A binder at this site on the Rieske iron-sulfur subunit of a bacterial cytochrome bc1 complex had to cover exposed aromatic and aliphatic side chains while accommodating the polar and charged groups around them. All structures and outcomes here were computed, so they are predictions of binding rather than measurements.

Target sequence: MIDAGGSRRPAVTGGDMKFSEIPEGEGVKGEIDGRNVAAFKATETELLLFENSCTHMNCPTDWNKEDKTWDCPCHGSRFYAYGSVINGPATEPLQQLDFRVENDEIILF

Starting antibody Fv: VH: EVQLLESGGGLVQPGGSLRLSCAASGLTFDKYPMTWVRQAPGKGLEWVSGIDPDSEYIYYADSVKGRFTISRDNSKNTLYLQMNSLRAEDTAVYYCAKASPLSNALDYWGQGTLVTVSS VL: DIQMTQSPSSLSASVGDRVTITCRSSQGISKNLAWYQQKPEKAPQSLIYAASNLQSGVPSRFSGSGSGTDFTLTISNLQPEDFATYYCQQHARHPLTFGGGTKVEIK

Predicted starting complex, target first:
């Protein structure tokens, strides 16, 4: 697919998650380069990316729109939008991922 | 308007006990972790204890483990701190504080209640 | 436990000055750092969360920066109401430890 800017999108880079498609103040889960990611767009200029893997036993989390949290369905751990633990059994924050945005594509390092 | 109001402070002898309360209003109390922070006279802030929204996970500073018990009653919008085996170094103003919706940062604080442990 | 080292412990400044306060964590905490302001005989108040985000109602002359282990609070154009003690706190993992505080005094 060719993006609106006339640049040809590389076939093997980016993912199913576009920077512009993440609403401000919301989290979105998706996949980039085969990795499950949890993305929280705090402001139009601040995006945080986490590996979408609960730090207790690696279950993917779900975004809770009402509470602005990442909720693990397996054992009930919950994480704030910024990735720190609300309640266990997890004790470590979600793993933050480094990335850059290029032509609306989120590219992991 | 979020309001947190501590009570139960006072003068107590070493080895004694006190129970602090924090009445909360203007929030959905059962959605947020709650925290006790203390400040000895002329000193900095010290995190004391935290409790998750449903009381399943509870945390203590090493300095108070085994002596203090944090609890909450969500039906009364009230946070508690049971302080036993009090020592002189527990003398402080005790604040209750609320975790923010987005992080464990403490976005609202009470006015504090003074605990003095003295012979 | 994560230790938070805050510096300086005190500083003197004049109205209109730009002041900088630093906070260093003993372990990586990403952006999970908060700043609080405490005026004499008052409860602390939230200033900044997640390293750089101003709480509602906080003047734009306050700013925070940093990630990982090194963090900075900057106050530009210091005002009379800014003479207070400032604390950092990591909010990544329990126990949620505070820095030792920085007292900003009028010169």

Numbering runs sequentially along each chain. HC and LC mark the binder's heavy and light chains, and residues without a prefix belong to the target.

The starting design, the first running best, surrounded Y82 with HC L102, LC Y49, LC A50 and LC N53. HC N104 hydrogen-bonded to Y80, CDR-H2 lay along I86 to P89, and salt bridges joined HC K31 to D67 and LC R93 to E92.

LC N32→Q left the prediction essentially level. The longer amide turned a glancing contact into hydrogen bonds with S84 and the Y82 backbone, perhaps only replacing bonds those groups had made with water.

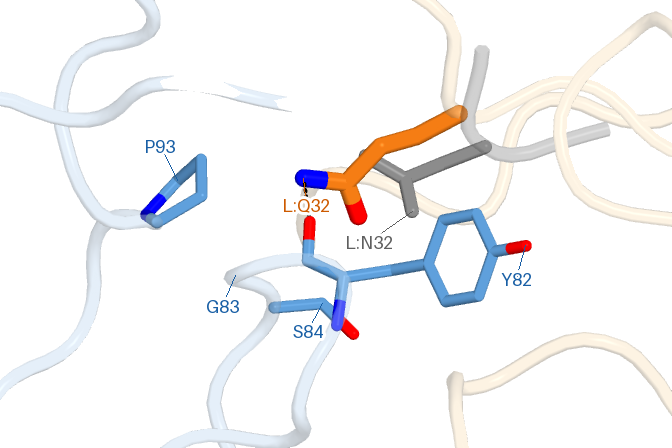
LC N32→Q near Y82, G83, S84 and P93, with the old side chain gray, the new one orange and target residues blue. Throughout, dashed lines are the polar contacts of just the one model drawn; the discussion ignores those that don't recur across predictions.

With LC S52→H, the modelled interaction was about as strong as before. Serine in CDR-L2 had only grazed E46, while histidine lay against it and formed a hydrogen bond, to no evident benefit.

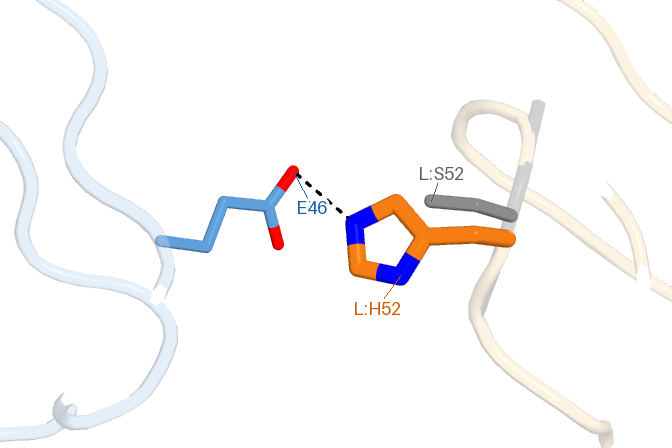
LC S52→H beside E46.

HC Y57→S + LC S30→K came out far behind in the prediction. The tyrosine had covered N87, G88 and P89, and the serine had hydrogen-bonded to Q96. The candidate had no reliable placement, and either substitution could have been responsible.

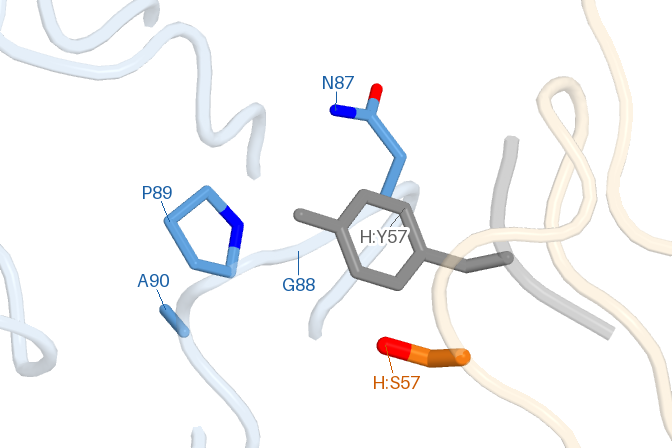
HC Y57→S with N87, G88, P89 and A90.

HC L102→R + LC A50→F weakened the modelled interaction. Both original residues had rested against Y82, and the leucine against K68 too. Crowding, or a positive charge near K68, might explain the loss, but the pose was too uncertain to tell.

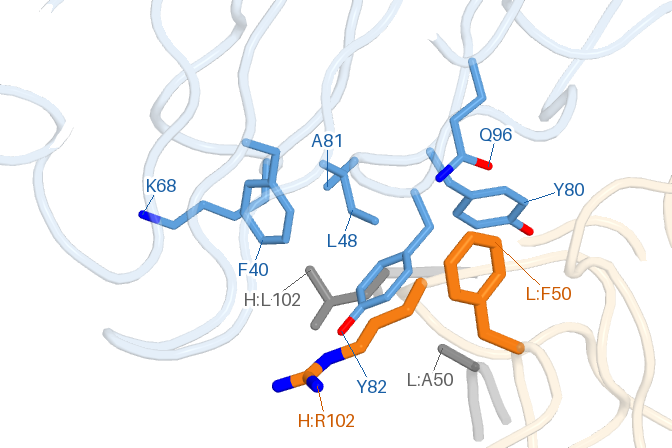
HC L102→R + LC A50→F among F40, L48, K68, Y80, A81, Y82 and Q96.

LC Y49→H made little predicted difference. At this framework position histidine kept the contact with Y82, suggesting that a smaller aromatic ring could serve.

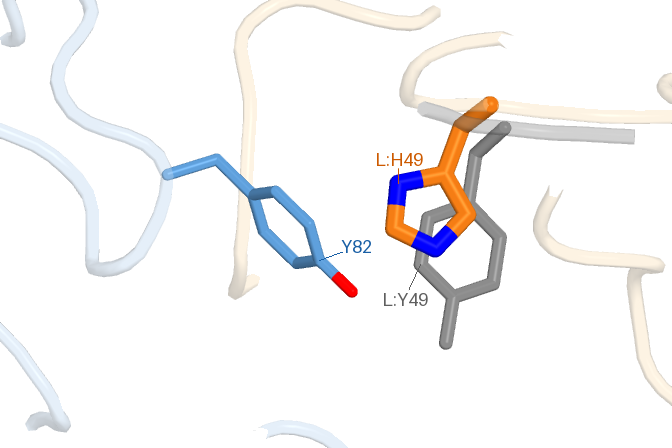
LC Y49→H beside Y82.

The prediction also held steady for LC S52→N + LC A92→Y. Asparagine skimmed E46 as serine had, and tyrosine in CDR-L3 made firmer contact with P93 than alanine. The starting design remained the running best.

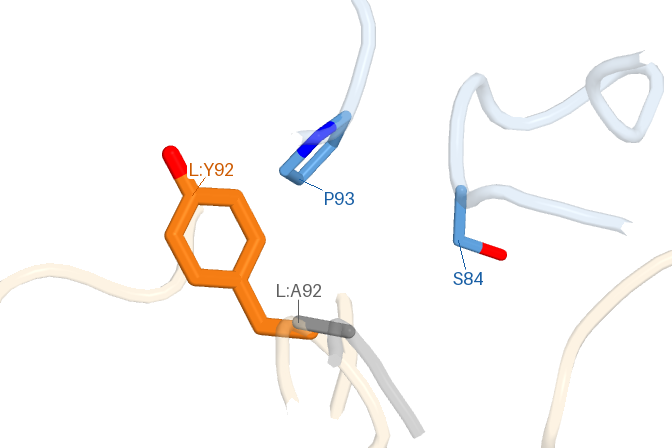
LC A92→Y near S84 and P93.

HC S100→T + LC A92→G fell behind in the prediction. HC position 100 still brushed Y80, and LC position 92 still brushed S84, V85 and P93, so the contacts did not explain the decline.

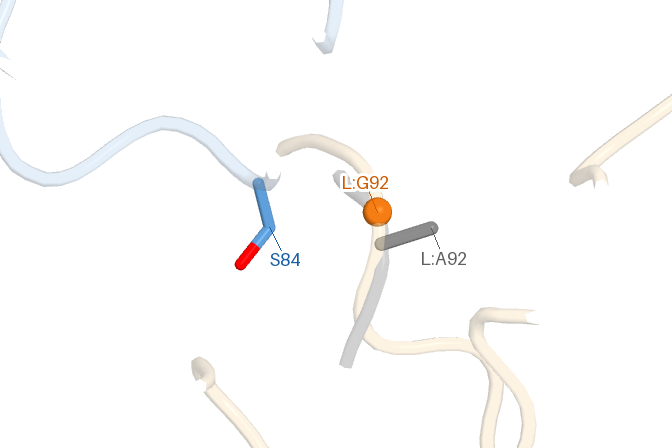
LC A92→G near S84.

For HC S100→R + HC P101→I, the modelled interaction became much weaker. These CDR-H3 residues had lightly touched Y80, with the proline also near D67 and K68. No dependable pose emerged, possibly because adding bulk and removing proline's constraint disturbed the loop.

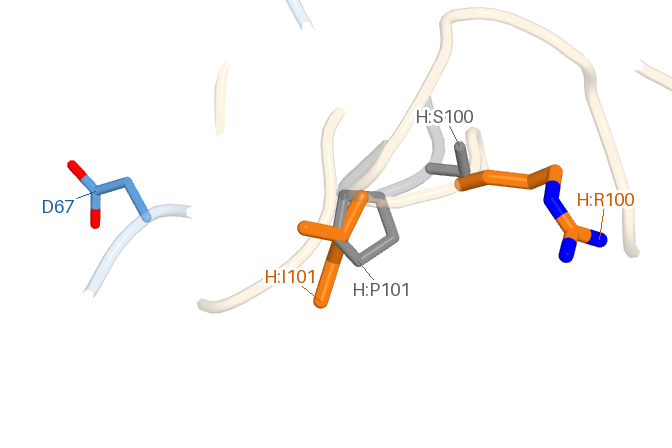
HC S100→R + HC P101→I near D67.

HC D54→K + HC S103→N came out far ahead in the prediction and became the running best. In CDR-H2, an aspartate without a steady partner gave way to a lysine that formed a salt bridge with D67. In CDR-H3, where serine had grazed Y80 and S84, asparagine lay against Y82 and made a backbone hydrogen bond to S84.

The pose shifted as well. HC Y57 reached I86, HC Y59 bonded to the I86 backbone and HC L102 met F40, while HC K31 lost D67, HC P33 lost Y80 and HC D52 lost N87. Better charge matching and a closer central fit were both plausible causes, and neither substitution was tested alone.

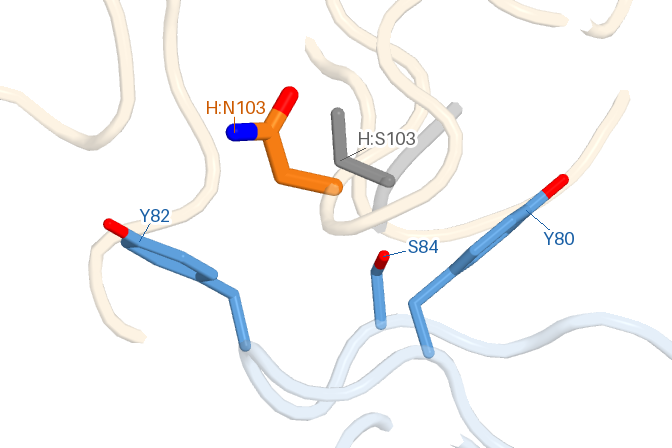
HC S103→N with Y80, Y82 and S84.

HC Y59→K + HC L102→Q made the modelled interaction far weaker, leaving no trustworthy pose. The tyrosine had supplied the bond to I86. The leucine had nestled among F40, K68, A81 and Y82, pairing its backbone with the latter two, in largely nonpolar surroundings that probably suited glutamine poorly.

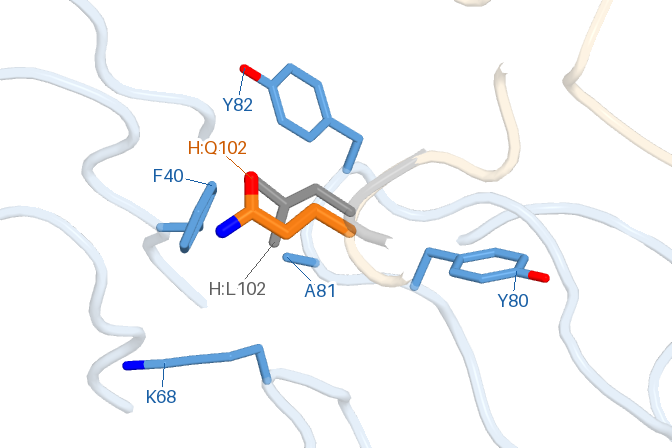
HC L102→Q among F40, K68, Y80, A81 and Y82.

LC K31→R + LC H94→P strengthened the modelled interaction, and both were carried forward. Lysine in CDR-L1 had hardly reached Q96 and D98, whereas arginine lay along Q96 and formed a salt bridge with D98. Proline kept histidine's faint contact with V85 but not that with I86. The arginine offered the more visible explanation, though proline might have helped by stiffening CDR-L3.

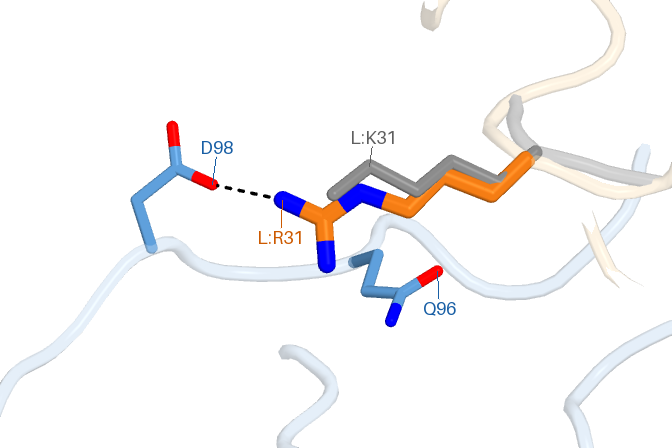
LC K31→R with Q96 and D98.

HC P33→I + HC N104→S dropped far behind the running best in the prediction. Both positions touched Y80 before and after, but serine lacked asparagine's hydrogen bond to it. HC Y57 also lost I86, and HC N103 its bond to S84. Gains from LC N53 to Y82 and LC R93 to E92 apparently could not compensate.

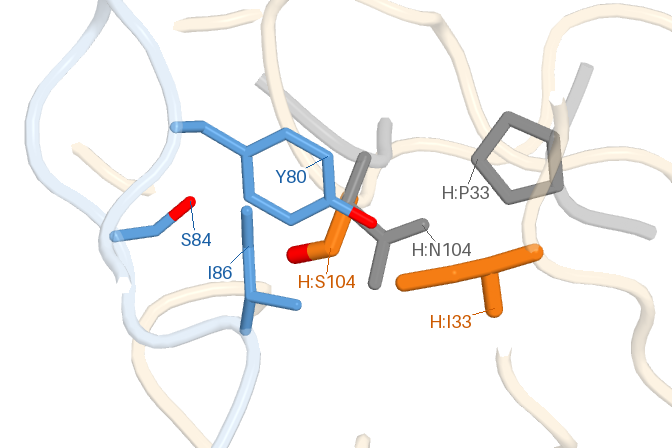
HC P33→I + HC N104→S near Y80, S84 and I86.

The modelled interaction got much weaker with HC S100→G + LC Y49→D. Glycine still skimmed Y80, but aspartate gave up the tyrosine's contact with Y82. CDR-H2 traded its hold on I86 for N87 and G88, and HC L102 lost its backbone bond to A81. The missing ring and a looser CDR-H3 could each have contributed.

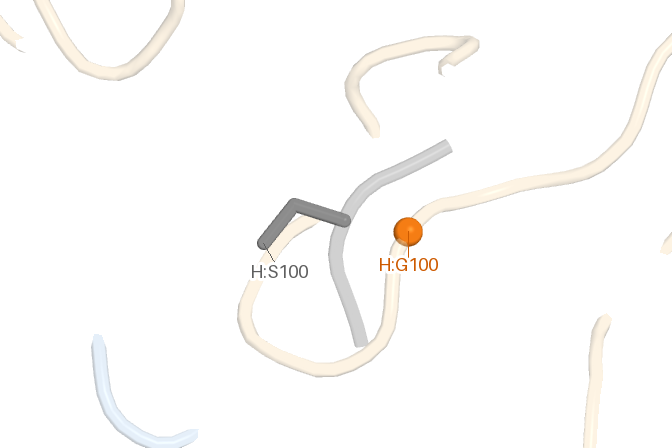
HC S100→G, with no target residue close enough to be drawn.

LC R93→H finished roughly even with the running best in the prediction. Histidine preserved the contacts with V85 and T91 but not the hydrogen bond to the T91 backbone, implying that this bond and arginine's charge were dispensable.

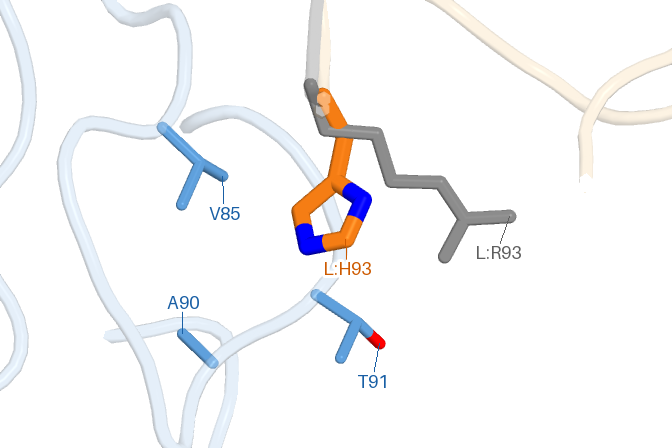
LC R93→H near V85, A90 and T91.

LC Y49→L came out behind in the prediction. Like aspartate, and unlike histidine in the earlier design, leucine failed to keep contact with Y82. This pattern pointed to a preference for a flat ring over hydrophobicity alone.

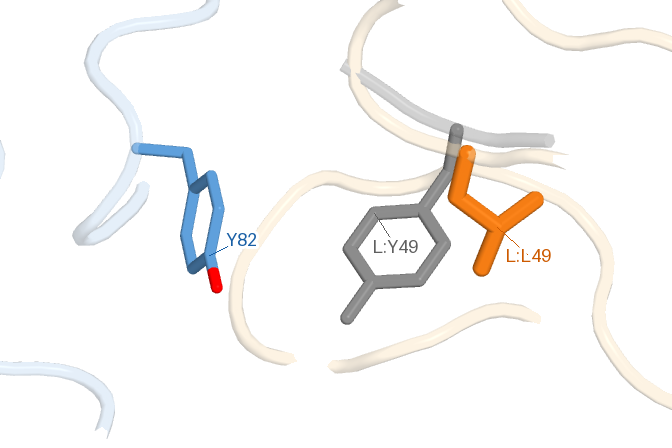
LC Y49→L beside Y82.

Under HC L102→I, the modelled interaction weakened. Isoleucine retained F40, A81, Y82 and both backbone bonds but lost K68. Because the two residues are isomers, shape seemed to matter, with leucine's more distant branch perhaps reaching the lysine better.

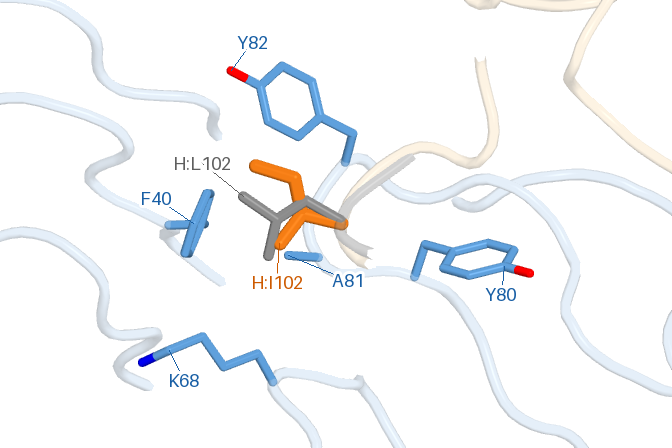
HC L102→I among F40, K68, Y80, A81 and Y82.

LC S30→E came out ahead in the prediction and was kept. Serine had hydrogen-bonded to Q96, while glutamate bonded to the Q96 backbone and stretched along P93 and Q95. With no salt bridge involved, the gain probably came from its reach and hydrogen-bond-accepting tip.

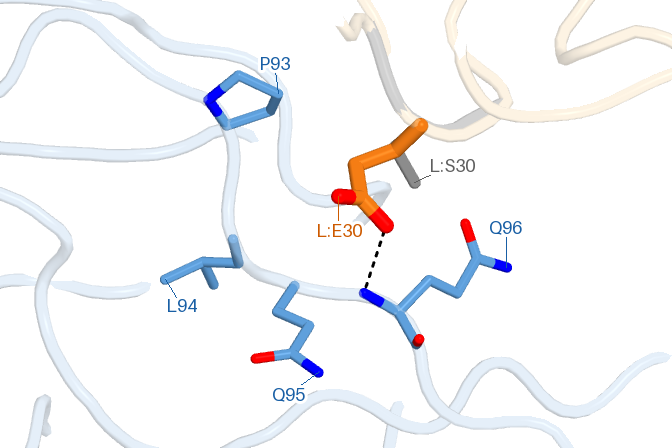
LC S30→E with P93, L94, Q95 and Q96.

That candidate was the best overall, carrying HC D54→K + HC S103→N + LC S30→E + LC K31→R + LC H94→P. It stood far ahead of the start in the prediction, with a confidently modelled interface, although the HC K54 salt bridge to D67 was no longer among its listed contacts.

Final design: VH: EVQLLESGGGLVQPGGSLRLSCAASGLTFDKYPMTWVRQAPGKGLEWVSGIDPKSEYIYYADSVKGRFTISRDNSKNTLYLQMNSLRAEDTAVYYCAKASPLNNALDYWGQGTLVTVSS VL: DIQMTQSPSSLSASVGDRVTITCRSSQGIERNLAWYQQKPEKAPQSLIYAASNLQSGVPSRFSGSGSGTDFTLTISNLQPEDFATYYCQQHARPPLTFGGGTKVEIK

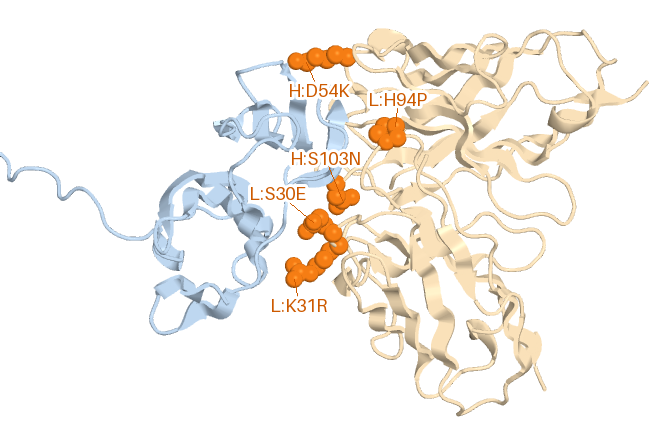
The final complex, with the target pale blue, the binder pale orange and side chains that differ from the start as orange spheres.

The predictions favored a binder that enclosed Y82 and hydrogen-bonded along the neighboring backbone. The clearest preferences, from single substitutions, were leucine at HC 102, an aromatic ring at LC 49 and glutamate at LC 30. Paired substitutions supported asparagines at HC 103 and 104 for S84 and Y80, tyrosines at HC 57 and 59 for I86, arginine at LC 31 for D98 and, less certainly, lysine at HC 54 and proline at LC 94.

The predictions argued against removing the ring at LC 49, replacing HC L102 even conservatively, or disturbing HC S100 and HC P101, though those two changed only in pairs. LC 32, 52 and 93 tolerated the alternatives tried, and extra hydrogen bonds at LC 32 and 52 brought no predicted gain.